# Fitting a nanobody to a rosid beta-galactosidase

A site built largely of β-strands poses a double problem: a binder must satisfy backbone hydrogen-bonding groups while fitting among greasy and charged side chains. Here the site belongs to a rosid beta-galactosidase, possibly a single domain of it, and the binder is a nanobody. All structures and binding effects below are computed, not measured.

Target: MSQSPEVRLSCEHGWHIAAINFASFGTPEGKCGTFTPGNCHADMLTIVKKACIGQDGCSIPISAAKLGDPCPGVVKRFVVEALCSE

Starting nanobody: QVQLQESGGGLVQAGGSLRLSCAASGTIFSLSDAGWYRQAPGKERELVASISRGGSTNYADSVKGRFTISRDNAKNTVYLQMNSLKPEDTAVYYCAVILSRSGRVAILEVYWGQGTQVTVSS

Computed backbone of the complex, before any changes:
């Protein structure tokens, strides 16, 4: 039938996800090390931590129904930054 | 920063064809996975077709044999050729680009377009 949209976050081979530094659905700004929420922000930190911490990779749902919609009518993106360690 | 520009939607009679295009502006499209999603009124957004950076494709059962996803990395563009259109294909179609990087810091970024309406009349 239809497939739920999911995306995969993973570390390099032999490493695991030790921390989630940033997770947002909305209009985040910045780049690696400087991500900040924009005017539209659903905080995804808890959801991503539960799915990902301690694993070498994880699948994250990306539908608005699963993530919430902090600003209907605005084109949105999803950003996660994670720290990996041995 | 990645921006997505969709085109090619419109009104078409059942049995007809449309070709959707999604042009990505940015520096790393060749390292991205891409896909087309659709959302009809009152329904969840669903995957229609996907194409990996290496060219592997997947399709929803409802469109298999009728739709073809393709990519042109030189033009930073992903396409959806839709043939034999049916009224149940009526939806807003969204392009998506997935960027991921592994390393000491892993990053996942998902971008969507604004969507383009496809309406199939009988």
């Amino acid at each position: 039938m239809s497939q739920s949209p999911e995306v995969r976050l993973s570390c390099e081979h032999g490493w695991h996800i030790a921390a989630i530094n940033f997770a947002s659905f909305g209009t985040p700004e910045g780049k690696c090390g400087t991500f900040t929420p924009g005017n539209c922000h659903a905080d995804m930190l808890t959801i991503v931590k539960k799915a990902c911490i301690g694993q070498d990779g994880c699948s994250i749902p990306i539908s608005a129904a699963k993530l919430g919609d902090p600003c209907p009518g605005v084109v949105k993106r999803f950003v996660v930054e994670a720290l990996c360690s041995e | 920063q990645v921006q997505l520009q969709e085109s090619g939607g419109g009104l078409v009679q059942a049995g007809g064809s449309l070709r959707l295009s999604c042009a990505a502006s940015g520096t790393i499209f060749s390292l991205s996975d891409a896909g087309w999603y659709r959302q009809a009124p009152g329904k969840e957004r669903e995957l229609v077709a996907s194409i990996s950076r290496g060219g592997s494709t997947n399709y929803a059962d409802s469109v298999k044999g009728r739709f073809t996803i393709s990519r042109d990395n030189a033009k930073n563009t992903v396409y959806l050729q839709m043939n034999s259109l049916k009224p149940e294909d009526t939806a807003v179609y969204y392009c998506a680009v997935i960027l991921s990087r592994s390393g000491r810091v892993a990053i996942l970024e998902v971008y969507w377009g604004q969507g383009t309406q496809v309406t199939v009349s009988s």

Numbering is sequential along each chain, not by an antibody scheme. Substitutions are in the binder, in CDR3 unless noted, and target residues are labelled as such. Each step modifies the reference, the best design so far.

## Step 1: L108V

Q: L108 rests against target V7 and L9, and its backbone pairs with target V80. Is L108V likely to strengthen binding?

A: No, it is probably neutral. Valine keeps these contacts and also packs against target V80, so a shorter hydrophobic side chain seems sufficient.

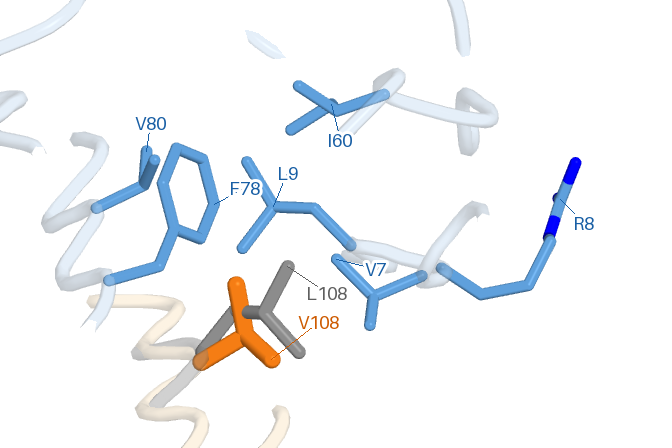
L108V near target V7, L9 and V80, with the old side chain gray, the new one orange and target residues blue. Only one of the repeated predictions is pictured each time, with dashes for its possible hydrogen bonds; a bond that most other predictions lack is treated as absent in the text.

## Step 2: G103Y, R104Q, V105A, Y111R

Q: G103 grazes target E12 and C84, R104 meets target W15 and C84, V105 target C32 and E81, and Y111 target R77. Is the predicted effect of these substitutions enhancing, neutral or detrimental?

A: Strongly detrimental. No reliable complex emerges. Lost packing at 105 or arginine facing target R77 could contribute, but neither is tested alone.

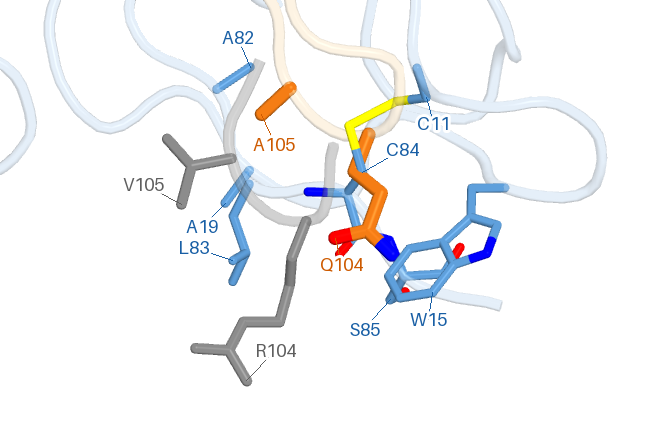
R104Q and V105A, overlaid on the earlier pose, near target W15, L83 and C84.

## Step 3: I107T

Q: I107 lies against target C32 and F35. True or false: I107T is predicted to strengthen binding.

A: True, and this becomes the reference. Threonine touches target C32 and E81, while binder E109 takes over the contact with target F35. A smaller, polar side chain may suit the acidic neighbour.

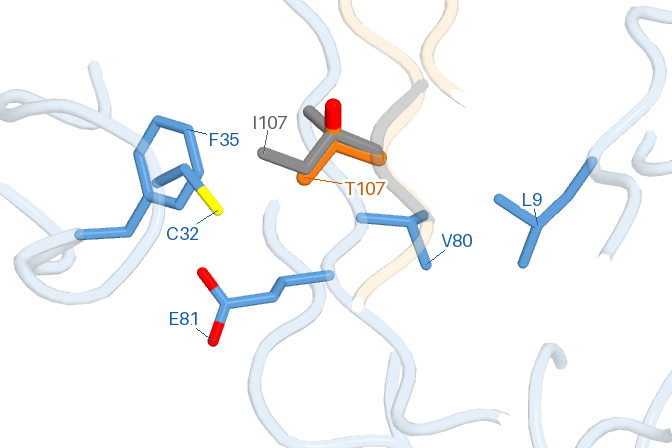
I107T beside target C32, F35 and E81.

## Step 4: S102R, L108V, Y111F

Q: S102 starts out hydrogen-bonded to the target S10 backbone, L108 touches target V7 and L9, and Y111 target R77. Would the modelled binding be better or worse after these substitutions?

A: Neither, it should be similar. R102 bonds to the target C11 backbone, V108 adds target V80, and F111 still meets target R77, suggesting that the tyrosine hydroxyl is dispensable.

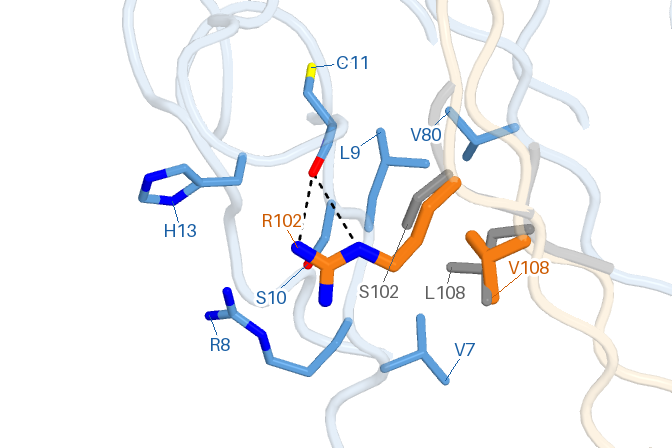
L108V and S102R with target V7, L9, S10, C11 and V80.

## Step 5: G54Y, T57I, S100T, R104P

Q: G54 and T57, in CDR2, and S100 make no lasting target contact. R104 leans on target W15 and pairs with the target C84 backbone. Is it correct that this variant is expected to outperform the reference?

A: Correct, and all four substitutions carry forward. P104 gives up target W15 but keeps the backbone bond, T100 brushes target R8, and CDR2 stays clear. Proline may stiffen the loop, though the credit cannot be assigned.

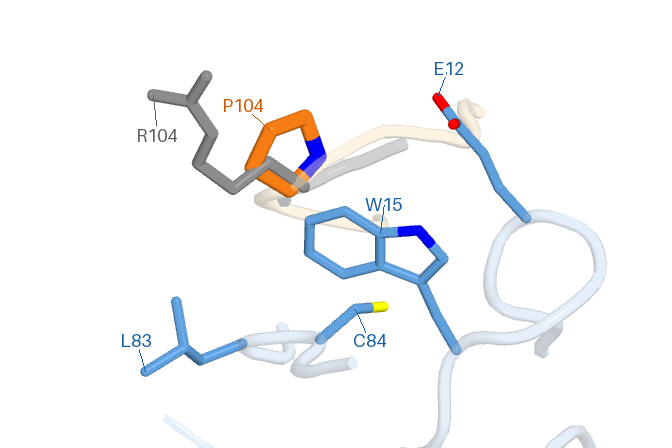
R104P near target W15 and C84.

## Step 6: G103N, V105Y, T107W, L108M

Q: G103 skims target E12 and C84, V105 and T107 share target C32 and E81, and L108 covers target V7 and L9. Are these substitutions likely to strengthen binding?

A: No, they probably weaken it greatly. The model finds no convincing pose. Aromatic rings at both 105 and 107 may overcrowd their shared patch.

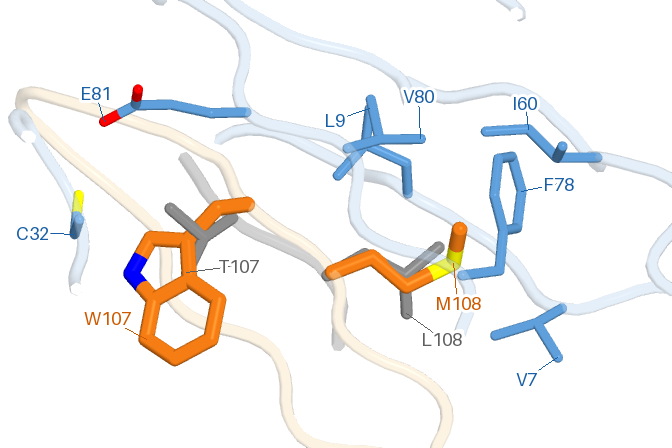
L108M and T107W with target V7, L9, C32 and E81.

## Step 7: I98Y, P104H, T107P

Q: I98 touches target V7, P104 bonds to the target C84 backbone, and T107 meets target C32 and E81. Is the predicted effect here enhancing, neutral or detrimental?

A: Severely detrimental, with no dependable pose. Proline at 107 could distort the strand pairing on either side, although the other substitutions may share the blame.

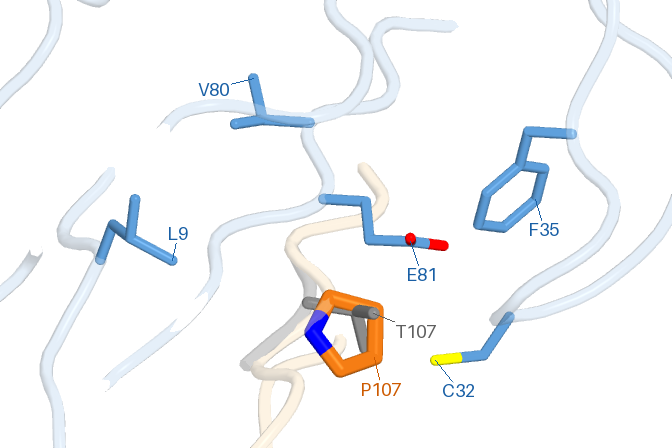
T107P near target C32, F35 and E81.

## Step 8: P104L, A106G, L108F, Y111L

Q: The backbones of P104, A106 and L108 pair with target C84, A82 and V80, and Y111 rests on target R77. True or false: these substitutions improve predicted binding.

A: False; it is essentially unchanged. The backbone bonds survive, L104 reaches target W15, and F108 adds target I60, F78 and V80. L111 only grazes target R77, however, and binder I98 loses target V7. Gains and losses may cancel.

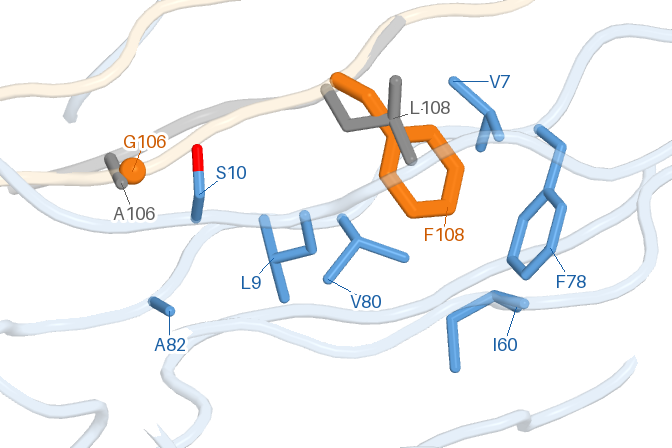
L108F and A106G among target V7, L9, I60, F78, V80 and A82.

## Step 9: S102T

Q: S102 now only skirts target S10, C11 and E12. Would predicted binding be better or worse after S102T?

A: Neither. Threonine makes the same faint contacts, so its extra methyl group apparently adds little.

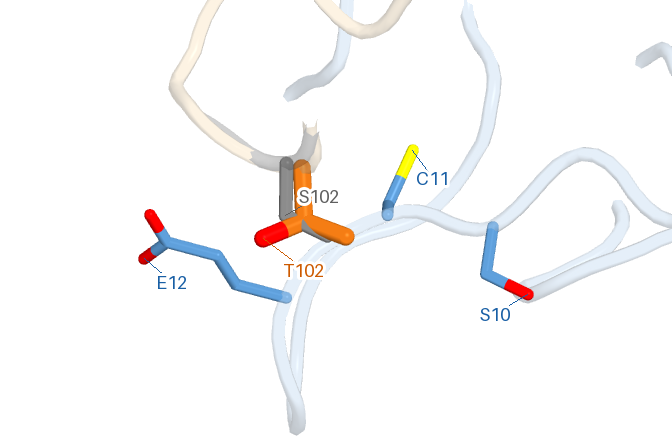
S102T beside target S10, C11 and E12.

## Step 10: I98V, G103R, A106G

Q: I98 contacts target V7, G103 lies near target E12 and C84, and A106 pairs with target A82. Is it correct that this variant outperforms the reference in modelled binding?

A: Incorrect; it falls far short. R103 forms a salt bridge with target E12, but V98 nearly loses target V7, and binder P104 loses its bond to target C84. The loop may need glycine's flexibility at 103.

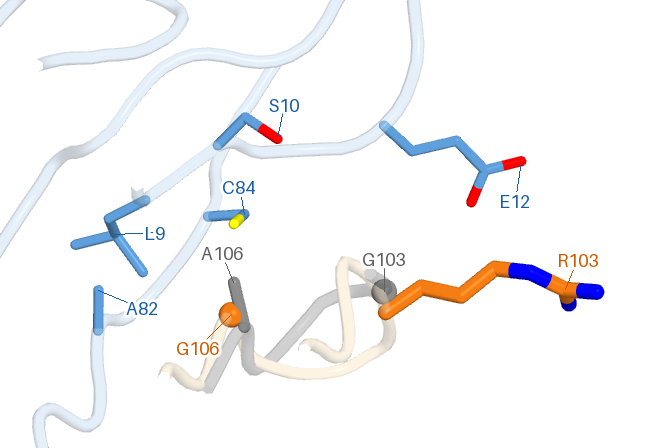
A106G and G103R near target E12, A82 and C84.

## Step 11: I98S, T107Y, V110I

Q: I98 meets target V7, T107 target C32 and E81, and V110 target V7 and F78. Are these substitutions likely to strengthen binding?

A: No, a large loss is predicted. I110 preserves its contacts, but S98 disengages and Y107 shifts to target F35. Binder V105 loses target C32, and binder E109 trades target F35 for a salt bridge with target R77. Disrupted hydrophobic packing plausibly outweighs that gain.

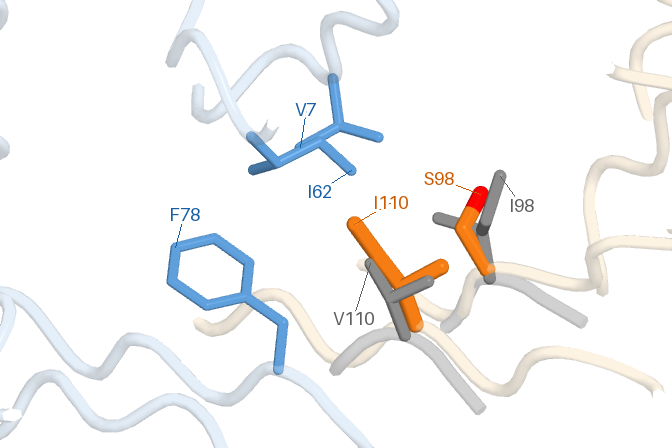
V110I and I98S with target V7, I62 and F78.

## Step 12: S32A

Q: Binder S32, in CDR1, has no stable target contact. Is the predicted effect of S32A enhancing, neutral or detrimental?

A: Neutral. Alanine also stays off the interface, which probably explains the result.

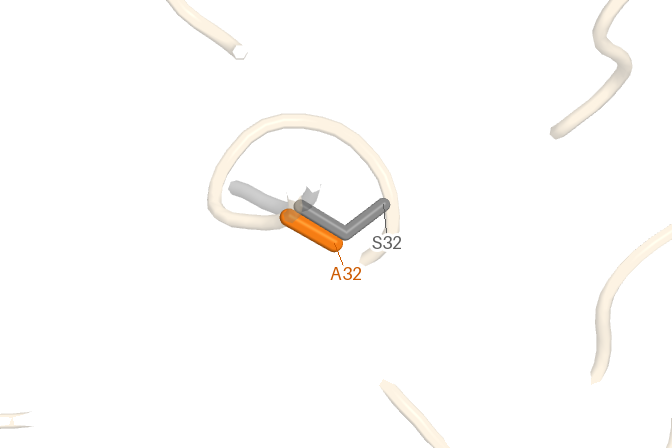
S32A, with no target residue near enough to draw.

## Step 13: P104V

Q: P104 pairs with the target C84 backbone. True or false: P104V strengthens computed binding.

A: False; it becomes much weaker. The pose changes, with V104 bonding to the backbones of target S10 and A82 instead. Since arginine, proline and leucine all keep the original pairing, valine's branching next to the backbone may favor another alignment.

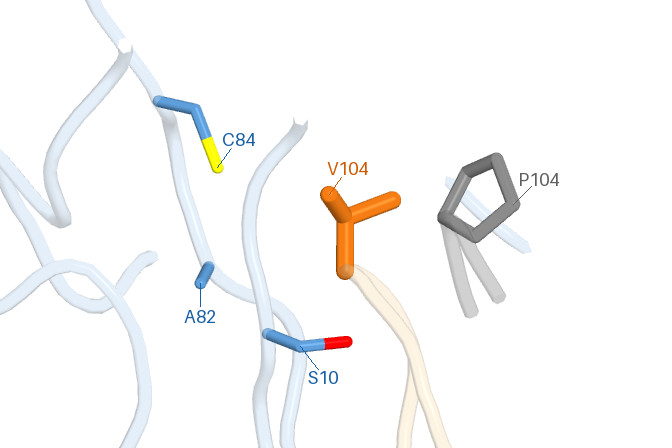
P104V near target S10, A82 and C84, with the old binder overlaid on the new pose.

## Step 14: S102N, V105F, E109S, Y111W

Q: S102 brushes target S10 to E12, V105 touches target C32 and E81, E109 target F35 and V79, and Y111 target R77. Would predicted binding be better or worse with these substitutions?

A: Much worse. N102 remains marginal, F105 adds target L83, and S109 and W111 both engage target R77. Packing disappears at 109, as do contacts from binder Y37 and V110, perhaps because the larger rings unseat the interface.

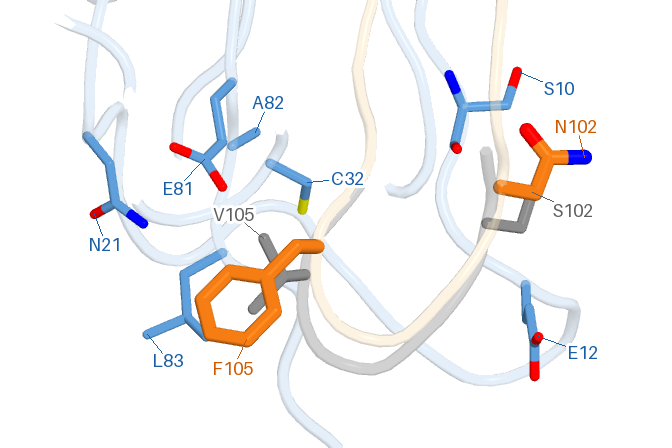
V105F and S102N with target S10, E12, C32, E81 and L83.

## Step 15: S102G, A106E, T107Y, E109T

Q: S102 skims target S10 to E12, A106 pairs with target A82, T107 meets target C32 and E81, and E109 target F35 and V79. Is it correct that this variant is expected to beat the reference?

A: Incorrect; it underperforms badly and yields no credible pose. Glutamate at 106 may put a charge against hydrophobic target L9, though no single cause is isolated.

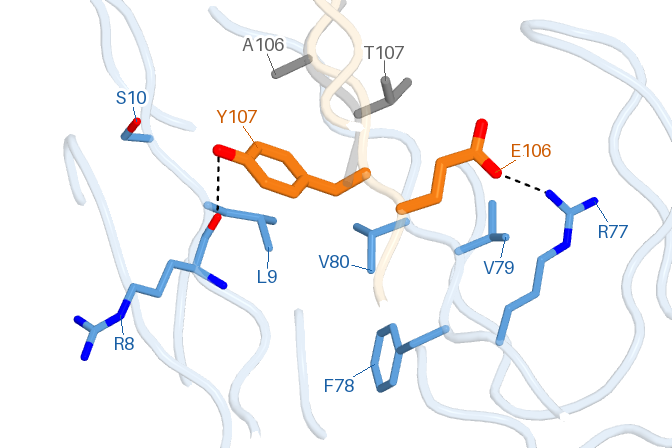
T107Y and A106E near target L9, V79 and V80.

## Step 16: A34P, L99F, S102T

Q: A34, in CDR1, and L99 make no persistent target contact, while S102 lightly touches target S10 to E12. Are these substitutions likely to strengthen binding?

A: Yes, likely, and all three are kept. T102 settles against target S10 and C11, binder L108 gains target I60 and V80, and framework E44 bonds to target S4, although binder V110 loses some packing. S102T alone was neutral, so P34 or F99 may help indirectly by shaping CDR3; neither touches the target steadily.

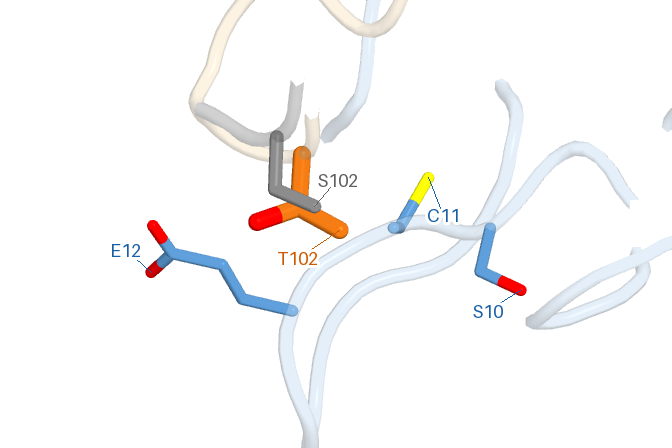
S102T next to target S10, C11 and E12.

## What this target asks of a binder

The best design overall comes from step 16 and is predicted to bind far better than the start. It carries A34P, G54Y, T57I, L99F, S100T, S102T, R104P and I107T.

Final nanobody: QVQLQESGGGLVQAGGSLRLSCAASGTIFSLSDPGWYRQAPGKERELVASISRYGSINYADSVKGRFTISRDNAKNTVYLQMNSLKPEDTAVYYCAVIFTRTGPVATLEVYWGQGTQVTVSS

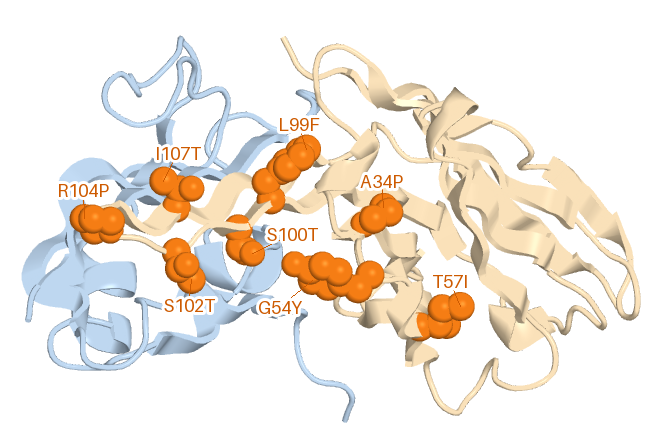
The final complex, with the target pale blue, the binder pale orange and substituted side chains as orange spheres.

Above all, the predictions favor a CDR3 that pairs with a target strand: binder 104, 106, 108, 110 and framework W112 bond to the backbones of target C84, A82, V80, F78 and K76.

Around that pairing, they favor hydrophobic I98 and L108 against target V7, with valine or phenylalanine tolerated at 108. Compact V105 and T107 suit target C32 and E81, and threonine at 107 is the only gain traced to a single substitution. Position 106 appears to prefer a small residue, while E109 covers target F35 and V79 and Y111 lies against target R77.

The predictions disfavor valine at 104. Less certainly, because these changes come only in combinations, they disfavor replacing I98, G103 or E109 and putting aromatic rings at 105 or 107. A new salt bridge is no guarantee of better predicted binding when backbone pairing or packing is lost.